# Shaping a nanobody against an IrrE-like domain

The target is an IrrE N-terminal-like domain-containing protein from Pseudomonadota. The site lies toward the end of the sequence shown, across helices, a loop and the tail.

Target sequence: MSQAKQLLERHWNGRLPVDPKAIAEKAGVRVIADGSLAVQGLSGMFDIEDGTPTIRYNPNEPRARQRFTIGHEIGHFVLDHGRAYRDPVANFSARSFNPVEAAANRFAACLLMPADAIEDAIKESSNPTVSGLAEAFGVSELAMKYRLINLGWLRG

Starting nanobody: QVQLQESGGGLVQPGGSLRLSCAASGRTSSDRFMGWFRQAPGKGREFVASIGLLIVFTDYTDSVKGRFTISRDNAKNTMYLQMNNLKPEDTATYYCARFRPDPGNPGGWTESHWGQGTQVTVSS

Modelled complex:
């Protein structure tokens, strides 16, 4: 069972879109909107601040990106990664491969787009589309497309 | 067991159009998408286009974007490939296929059924 699935079983209220801020807070992680990240060109960060696990995110980004950033930083907390800054261009870009960031991205995708919830959404819809699923799950169409390819619903 | 039957191939002049059909018969499997592949003499099969069986989503190889359109009619259990502005490079045997996720390769797929192929020849 993946660490994202375990976290969802403990803290998710079962409603879509998944609320990563609520899940983080129930897991003992502070989540703070930090406008200074925008000036630095950063989407988010995770660090231990005065002994408290803390996620900061850029509130000036679109809501779907903010949600993915929070899920990504929860990934760093759960996978016991150190402090890191997140470059907005690098969030979905493969300029250079970084296994730590790739693991956090996979975690965020699993957290925000649970496989069972995607299957249920597809079965309950008469004409499911990538854009409709992305809207229902509160993620970008690109993130949903990659998730659907990874789960075997689309060809890459 | 699913059987796939292609039709609609033929000889056309450059710039012409053809519409390929792929009729499926037999029992439906857990396949997730259908697609068209083509094979020119002396070459391997190359992906042309795909369409989701459950999710409304299409994909195309770069060389056919804007010229080819894949579609399906679920009531007739038939997939189509509308090929416009055909070029000599499009000459090949065109195969339809059904696909499912490859359990041994995450993000990959494996073919479950192939049609027999239909010849498309673009020549003056």
């Amino acid at each position: 069972m993946s660490q994202a699935k375990q976290l969802l079983e403990r803290h998710w209220n079962g409603r879509l879109p998944v609320d990563p801020k609520a899940i983080a807070e129930k897991a003992g992680v502070r989540v703070i909107a930090d406008g200074s990240l925008a000036v630095q060109g950063l989407s988010g960060m995770f660090d231990i601040e005065d002994g408290t696990p803390t996620i900061r995110y850029n509130p000036n980004e679109p809501r779907a990106r903010q949600r993915f950033t929070i899920g990504h930083e929860i990934g760093h907390f759960v996978l016991d990664h150190g402090r890191a800054y997140r470059d907005p261009v690098a969030n979905f870009s493969a300029r250079s491969f970084n296994p730590v960031e790739a693991a956090a991205n996979r975690f965020a995708a699993c957290l925000l787009m649970p496989a069972d919830a995607i299957e249920d959404a597809i079965k309950e819809s008469s004409n499911p589309t990538v854009s409709g699923l992305a809207e229902a799950f509160g993620v970008s169409e690109l993130a949903m497309k990659y998730r659907l390819i990874n789960l075997g619903w689309l060809r890459g | 067991q699913v059987q796939l039957q292609e039709s609609g191939g033929g000889l056309v002049q450059p710039g012409g159009s053809l519409r390929l059909s792929c009729a499926a018969s037999g029992r439906t499997s857990s396949d997730r998408f259908m697609g068209w592949f083509r094979q020119a003499p002396g070459k391997g099969r190359e992906f042309v286009a795909s369409i989701g069986l459950l999710i409304v989503f299409t994909d195309y190889t770069d060389s056919v974007k804007g010229r080819f359109t894949i579609s399906r009619d679920n009531a007739k259990n038939t997939m189509y490939l509308q090929m416009n502005n055909l070029k000599p490079e499009d000459t090949a045997t065109y195969y339809c296929a059904r696909f499912r996720p490859d359990p041994g390769n995450p993000g990959g797929w494996t073919e479950s059924h192939w049609g027999q192929g239909t010849q498309v020849t673009v020549s003056s």

All structures and binding outcomes here are computational estimates, and none has been measured. Residues are numbered sequentially along each chain, without an antibody numbering scheme.

At the start, Arg32 in the nanobody's first binding loop, CDR1, hydrogen-bonds to the backbone of target Gly152, while its neighbour Phe33 rests on target Leu154 and Arg155. CDR2 covers a largely hydrophobic patch that includes target Ile122, Pro128 and Trp153. Every mutation is in the nanobody, and each variant is compared with the working design, the best so far.

## 1. Asp59Leu, Pro101Arg and Gly107Val

This combination is disfavored by the calculation. The original residues only graze the target: Asp59 at Arg155, Pro101 at Gly152, and Gly107 at Ile149 and Asn150. The variant has no reliable pose, so contacts cannot single out a cause.

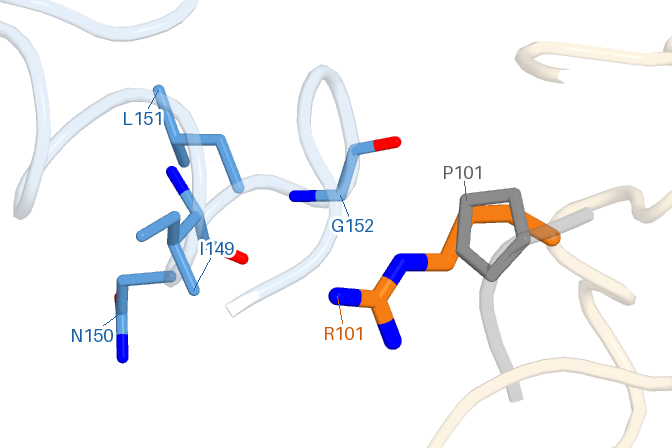
Pro101Arg overlaid on the earlier pose near target Asn150 and Gly152, with the old side chain gray, the new one orange and target residues blue. Each close-up shows one of several predicted models, with close polar atoms joined by dashes; some don't hold up in repeat predictions, and the text doesn't count them.

## 2. Gly107Tyr

The result is a predicted loss. Glycine lightly touches target Ile149 and Asn150, and the tyrosine variant cannot be placed with confidence. CDR3 may need glycine's small size or backbone freedom here.

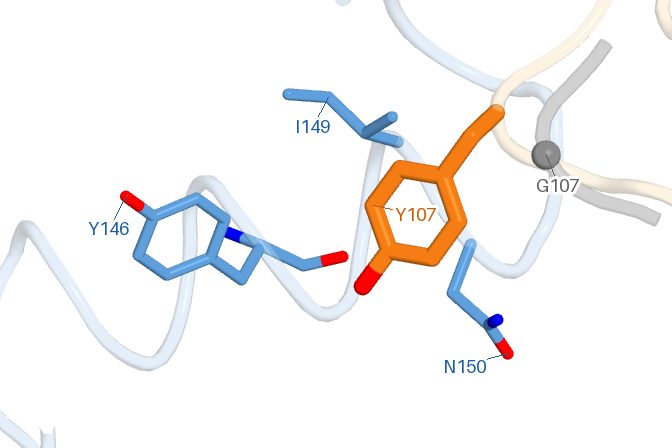
Gly107Tyr overlaid on the earlier pose, beside target Tyr146, Ile149 and Asn150.

## 3. Arg32Asn

The calculation disfavors this swap. Arginine bonds to target Gly152 and lies against Trp153, whereas asparagine yields no dependable pose. It can also donate hydrogen bonds, so polarity alone seems insufficient.

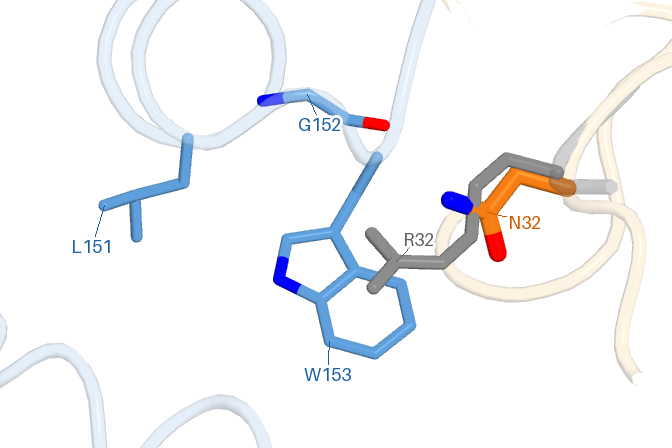
Arg32Asn overlaid on the earlier pose, with target Leu151, Gly152 and Trp153.

## 4. Arg32Thr and Leu54Tyr

Together these give a large predicted gain and become the working design. Thr32 keeps the bond to target Gly152 and the contact with Trp153, and now also nestles against Gly152. Tyr54 retains leucine's contacts with target Ile122 and Trp153 while reaching Lys123, plausibly thanks to its broad ring.

Elsewhere, binder Ser50 gains a hydrogen bond to target Arg155, and binder Arg100 to the backbone of target Leu151, although binder Val56 loses its backbone bond to target Pro128. Neither mutation can take sole credit.

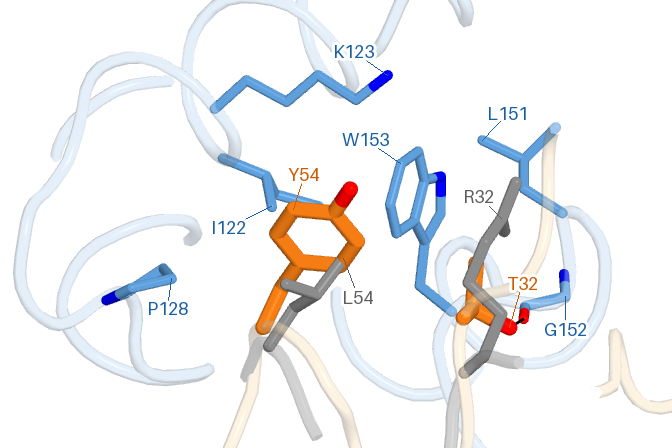
Leu54Tyr and Arg32Thr with target Ile122, Lys123, Gly152 and Trp153.

## 5. Tyr54Met, Phe57Leu and Gly107Val

A large predicted loss follows. Two CDR2 rings disappear, one from target Ile122, Lys123 and Trp153, the other from Leu154, and valine replaces the glycine near target Arg155. With no trustworthy pose, both reduced packing and a strained CDR3 remain possible.

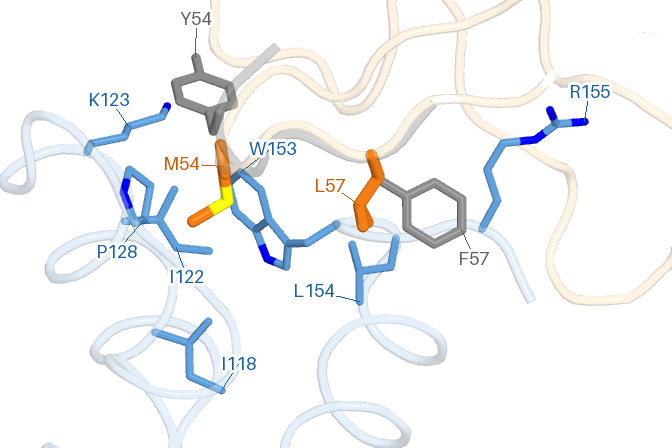
Tyr54Met and Phe57Leu overlaid on the earlier pose, near target Ile122, Lys123, Trp153 and Leu154.

## 6. Phe57Leu

On its own, this mutation is disfavored. Phenylalanine sits against target Leu154, which leucine only brushes. Both are hydrophobic, so the ring's reach and flat face probably matter.

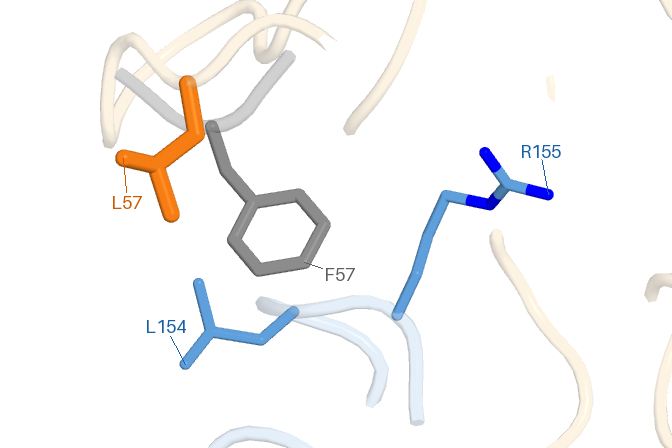
Phe57Leu beside target Leu154 and Arg155.

## 7. Thr32Ile

The calculation strongly disfavors this variant and finds no convincing pose. Isoleucine branches like threonine but is bulkier and lacks a hydroxyl. Its side chain cannot hydrogen-bond to target Gly152, a likely reason for the setback.

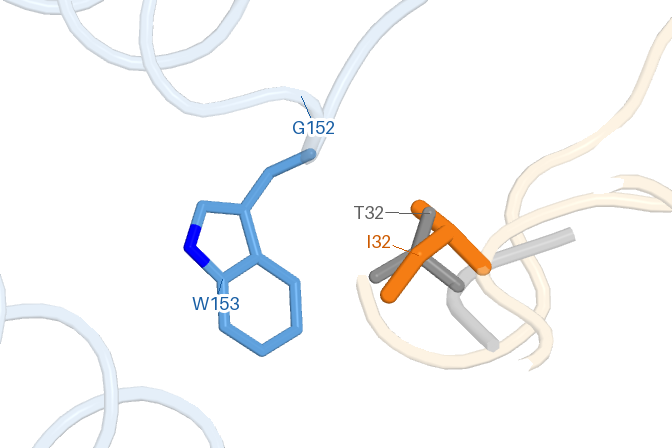
Thr32Ile beside target Gly152 and Trp153.

## 8. Thr32Leu and Tyr54Ser

This pair brings a large predicted loss. Leucine cannot supply threonine's bond to target Gly152, and serine is too small to span target Ile122, Lys123 and Trp153. Either could be responsible, and the new pose is uncertain.

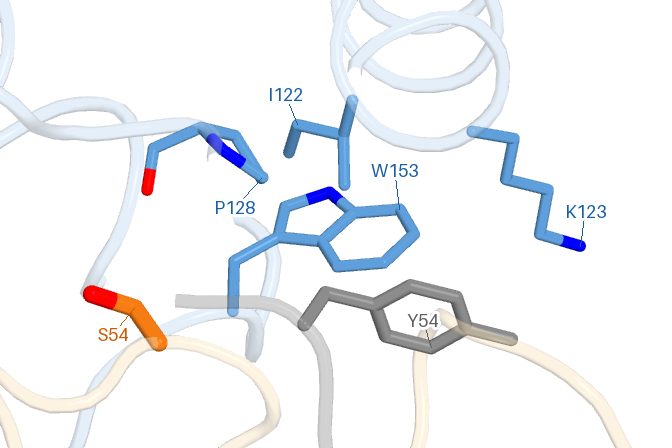
Tyr54Ser overlaid on the earlier pose, with target Ile122, Lys123 and Trp153.

## 9. Ile55Val, Pro101Leu and Pro103His

The trio is strongly disfavored, and the nanobody shifts. Val55 keeps target Leu154 and picks up Ile122, but gives up Pro128 and Leu148. Position 101 moves from target Arg155 to Gly152 and Trp153, while His103 loses proline's hold on target Asn150.

Some contacts form elsewhere, but the hydrogen bonds from binder Ser50 and Arg100 vanish, as does a salt bridge between binder Asp59 and target Arg155. The rigid prolines may help hold CDR3 in shape.

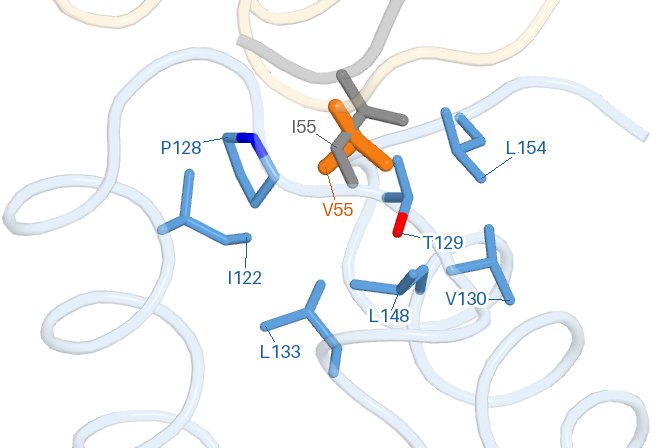
Ile55Val among target Ile122, Pro128, Leu148 and Leu154.

## 10. Phe33Asp, Ile55Phe and Pro103Ser

Here the predicted loss is large, with no reliable pose. Aspartate puts a charge where a ring met target Leu154 and Arg155, phenylalanine may crowd isoleucine's niche by target Pro128 and Leu148, and serine may loosen the loop at target Asn150. Their effects cannot be separated.

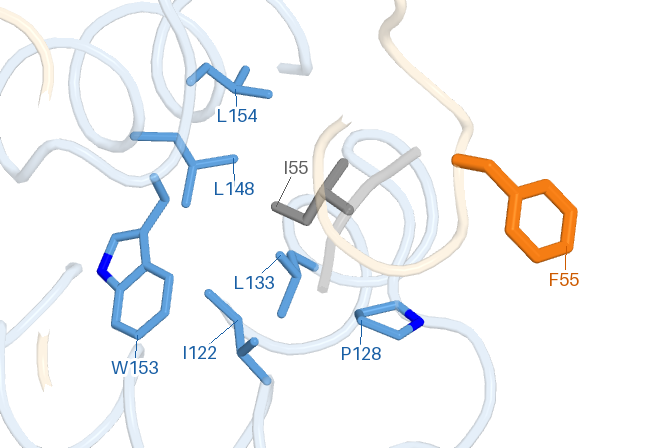
Ile55Phe overlaid on the earlier pose, among target Pro128, Leu148 and Leu154.

## 11. Thr32Ala and Arg100Lys

These mutations produce a predicted loss. Ala32 still touches target Trp153 but drops the bond to Gly152. Lys100 keeps arginine's charge, yet loses the bond to target Leu151 and finds no lasting partner. New contacts between binder Val56 and the target's Pro128 loop apparently fail to compensate.

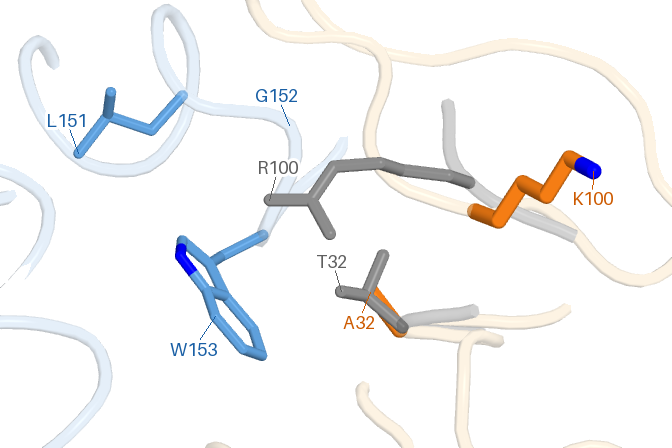
Thr32Ala and Arg100Lys with target Leu151, Gly152 and Trp153.

## 12. Ile55Leu and Pro101Thr

The pair is strongly disfavored by the calculation. Ile55 fits against target Pro128, Leu148 and Leu154, and binder Pro101 against target Arg155, but the variant cannot be confidently positioned. Altered branching at 55 or a looser CDR3 could explain this.

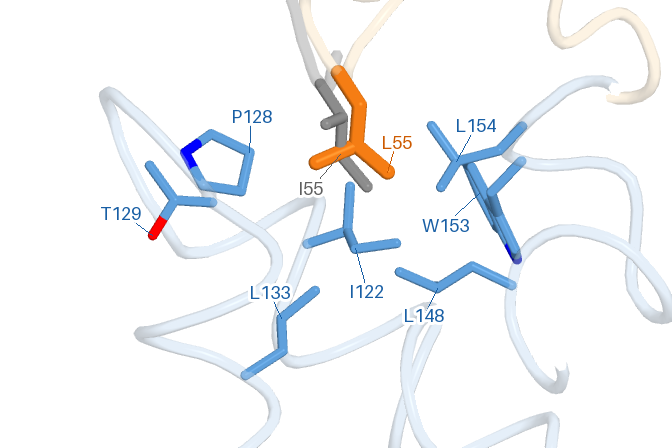
Ile55Leu among target Ile122, Pro128, Leu148 and Leu154.

## 13. Phe33Met

This mutation is favored and joins the working design. Methionine stays on target Leu154 but lets go of Arg155. Binder Val56 regains its backbone bond to target Pro128 and meets Asn127, while other contacts fade, including binder Ser50's bond to target Arg155. A flexible hydrophobic chain may let CDR2 settle differently, though this mixed exchange offers no clear explanation.

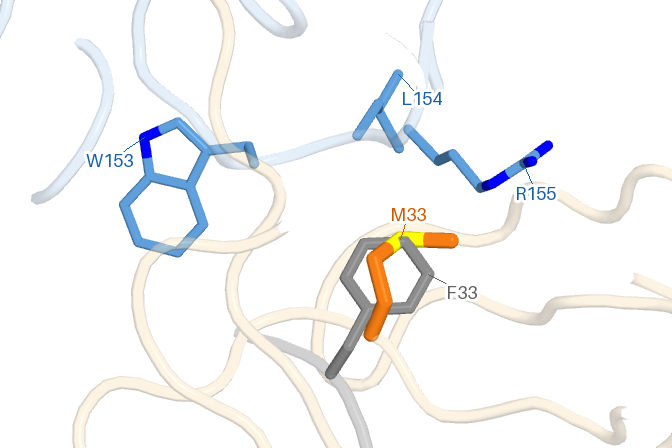
Phe33Met beside target Trp153, Leu154 and Arg155.

## 14. Thr32Arg, Gly52Ser and Phe57Tyr

The outcome is a predicted gain, and all three are carried forward. Arg32 bonds to the backbones of both target Leu151 and Gly152, where threonine reached only Gly152. Ser52 skims target Trp153 and Leu154, where glycine had no stable contact. Tyr57 preserves the ring's contacts with target Lys145 and Leu154.

Binder Pro101 and Pro103 also close on target Gly152, while CDR2 sheds some packing. Arginine's added bond may help, but it is not tested alone.

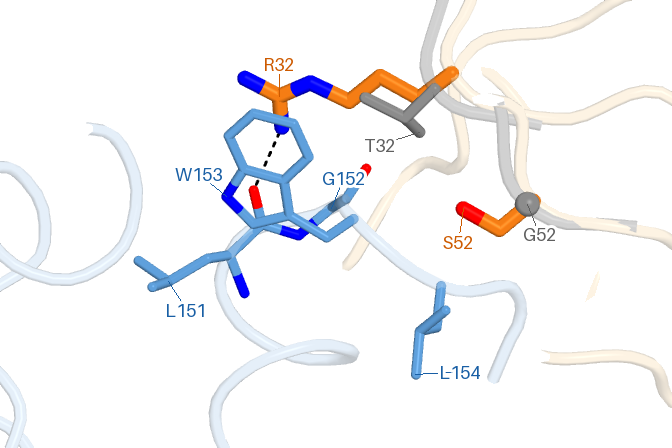
Thr32Arg and Gly52Ser with target Leu151, Gly152, Trp153 and Leu154.

## 15. Ser52Lys, Tyr57His and Gly107Ala

A large predicted loss leaves the working design unchanged. Lysine brings length and charge near target Trp153 and Leu154, histidine offers target Lys145 and Leu154 a smaller, more polar ring, and alanine restricts the loop near target Arg155. Without a dependable pose, each is only a suspect.

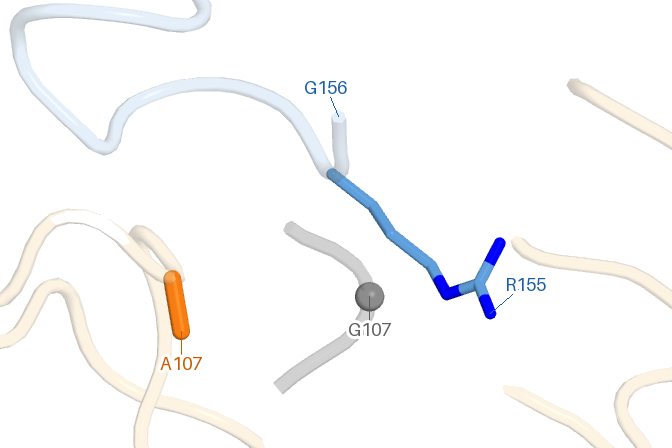
Gly107Ala overlaid on the earlier pose, near target Arg155 and Gly156.

## The resulting nanobody

Variant 14 is the best overall, with a large predicted gain over the start and a confidently modelled interface.

Final sequence: QVQLQESGGGLVQPGGSLRLSCAASGRTSSDRMMGWFRQAPGKGREFVASISLYIVYTDYTDSVKGRFTISRDNAKNTMYLQMNNLKPEDTATYYCARFRPDPGNPGGWTESHWGQGTQVTVSS

It carries Phe33Met, Gly52Ser, Leu54Tyr and Phe57Tyr, with position 32 back at its original arginine.

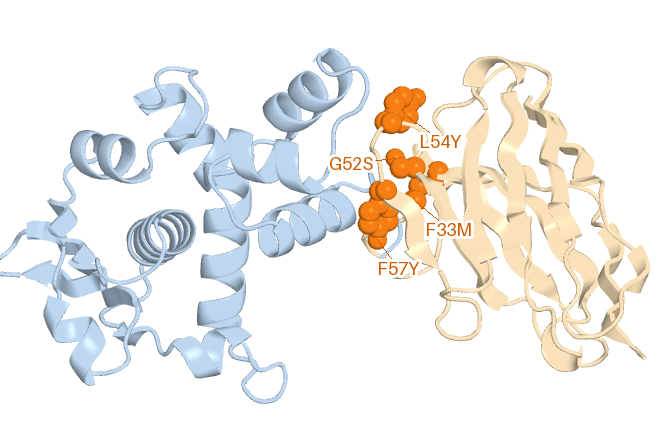
The final complex, with the target pale blue, the nanobody pale orange and side chains that differ from the start as orange spheres.

## What this target wants

The predictions favor hydrogen bonds to the target backbone at Leu151 and Gly152, surrounded by hydrophobic packing. At binder position 32, arginine or threonine supplies such bonding, while asparagine and isoleucine are each disfavored.

Against target Leu154, the calculation prefers methionine to phenylalanine at binder position 33, and favored designs keep phenylalanine or tyrosine at 57. They also set Tyr54 on target Trp153 and Ile55 against target Leu148, and the best pairs Val56's backbone with target Pro128.

In CDR3, the predictions favor retaining Arg100, Pro101, Pro103 and Gly107. They argue against nonpolar side chains at binder position 32, removing the CDR2 rings, reshaping Ile55, or adding charge at 33 or 52. Many of these cautions come from combined mutations, so the firmest are those tested alone: avoid Asn32, Ile32, Leu57 and Tyr107.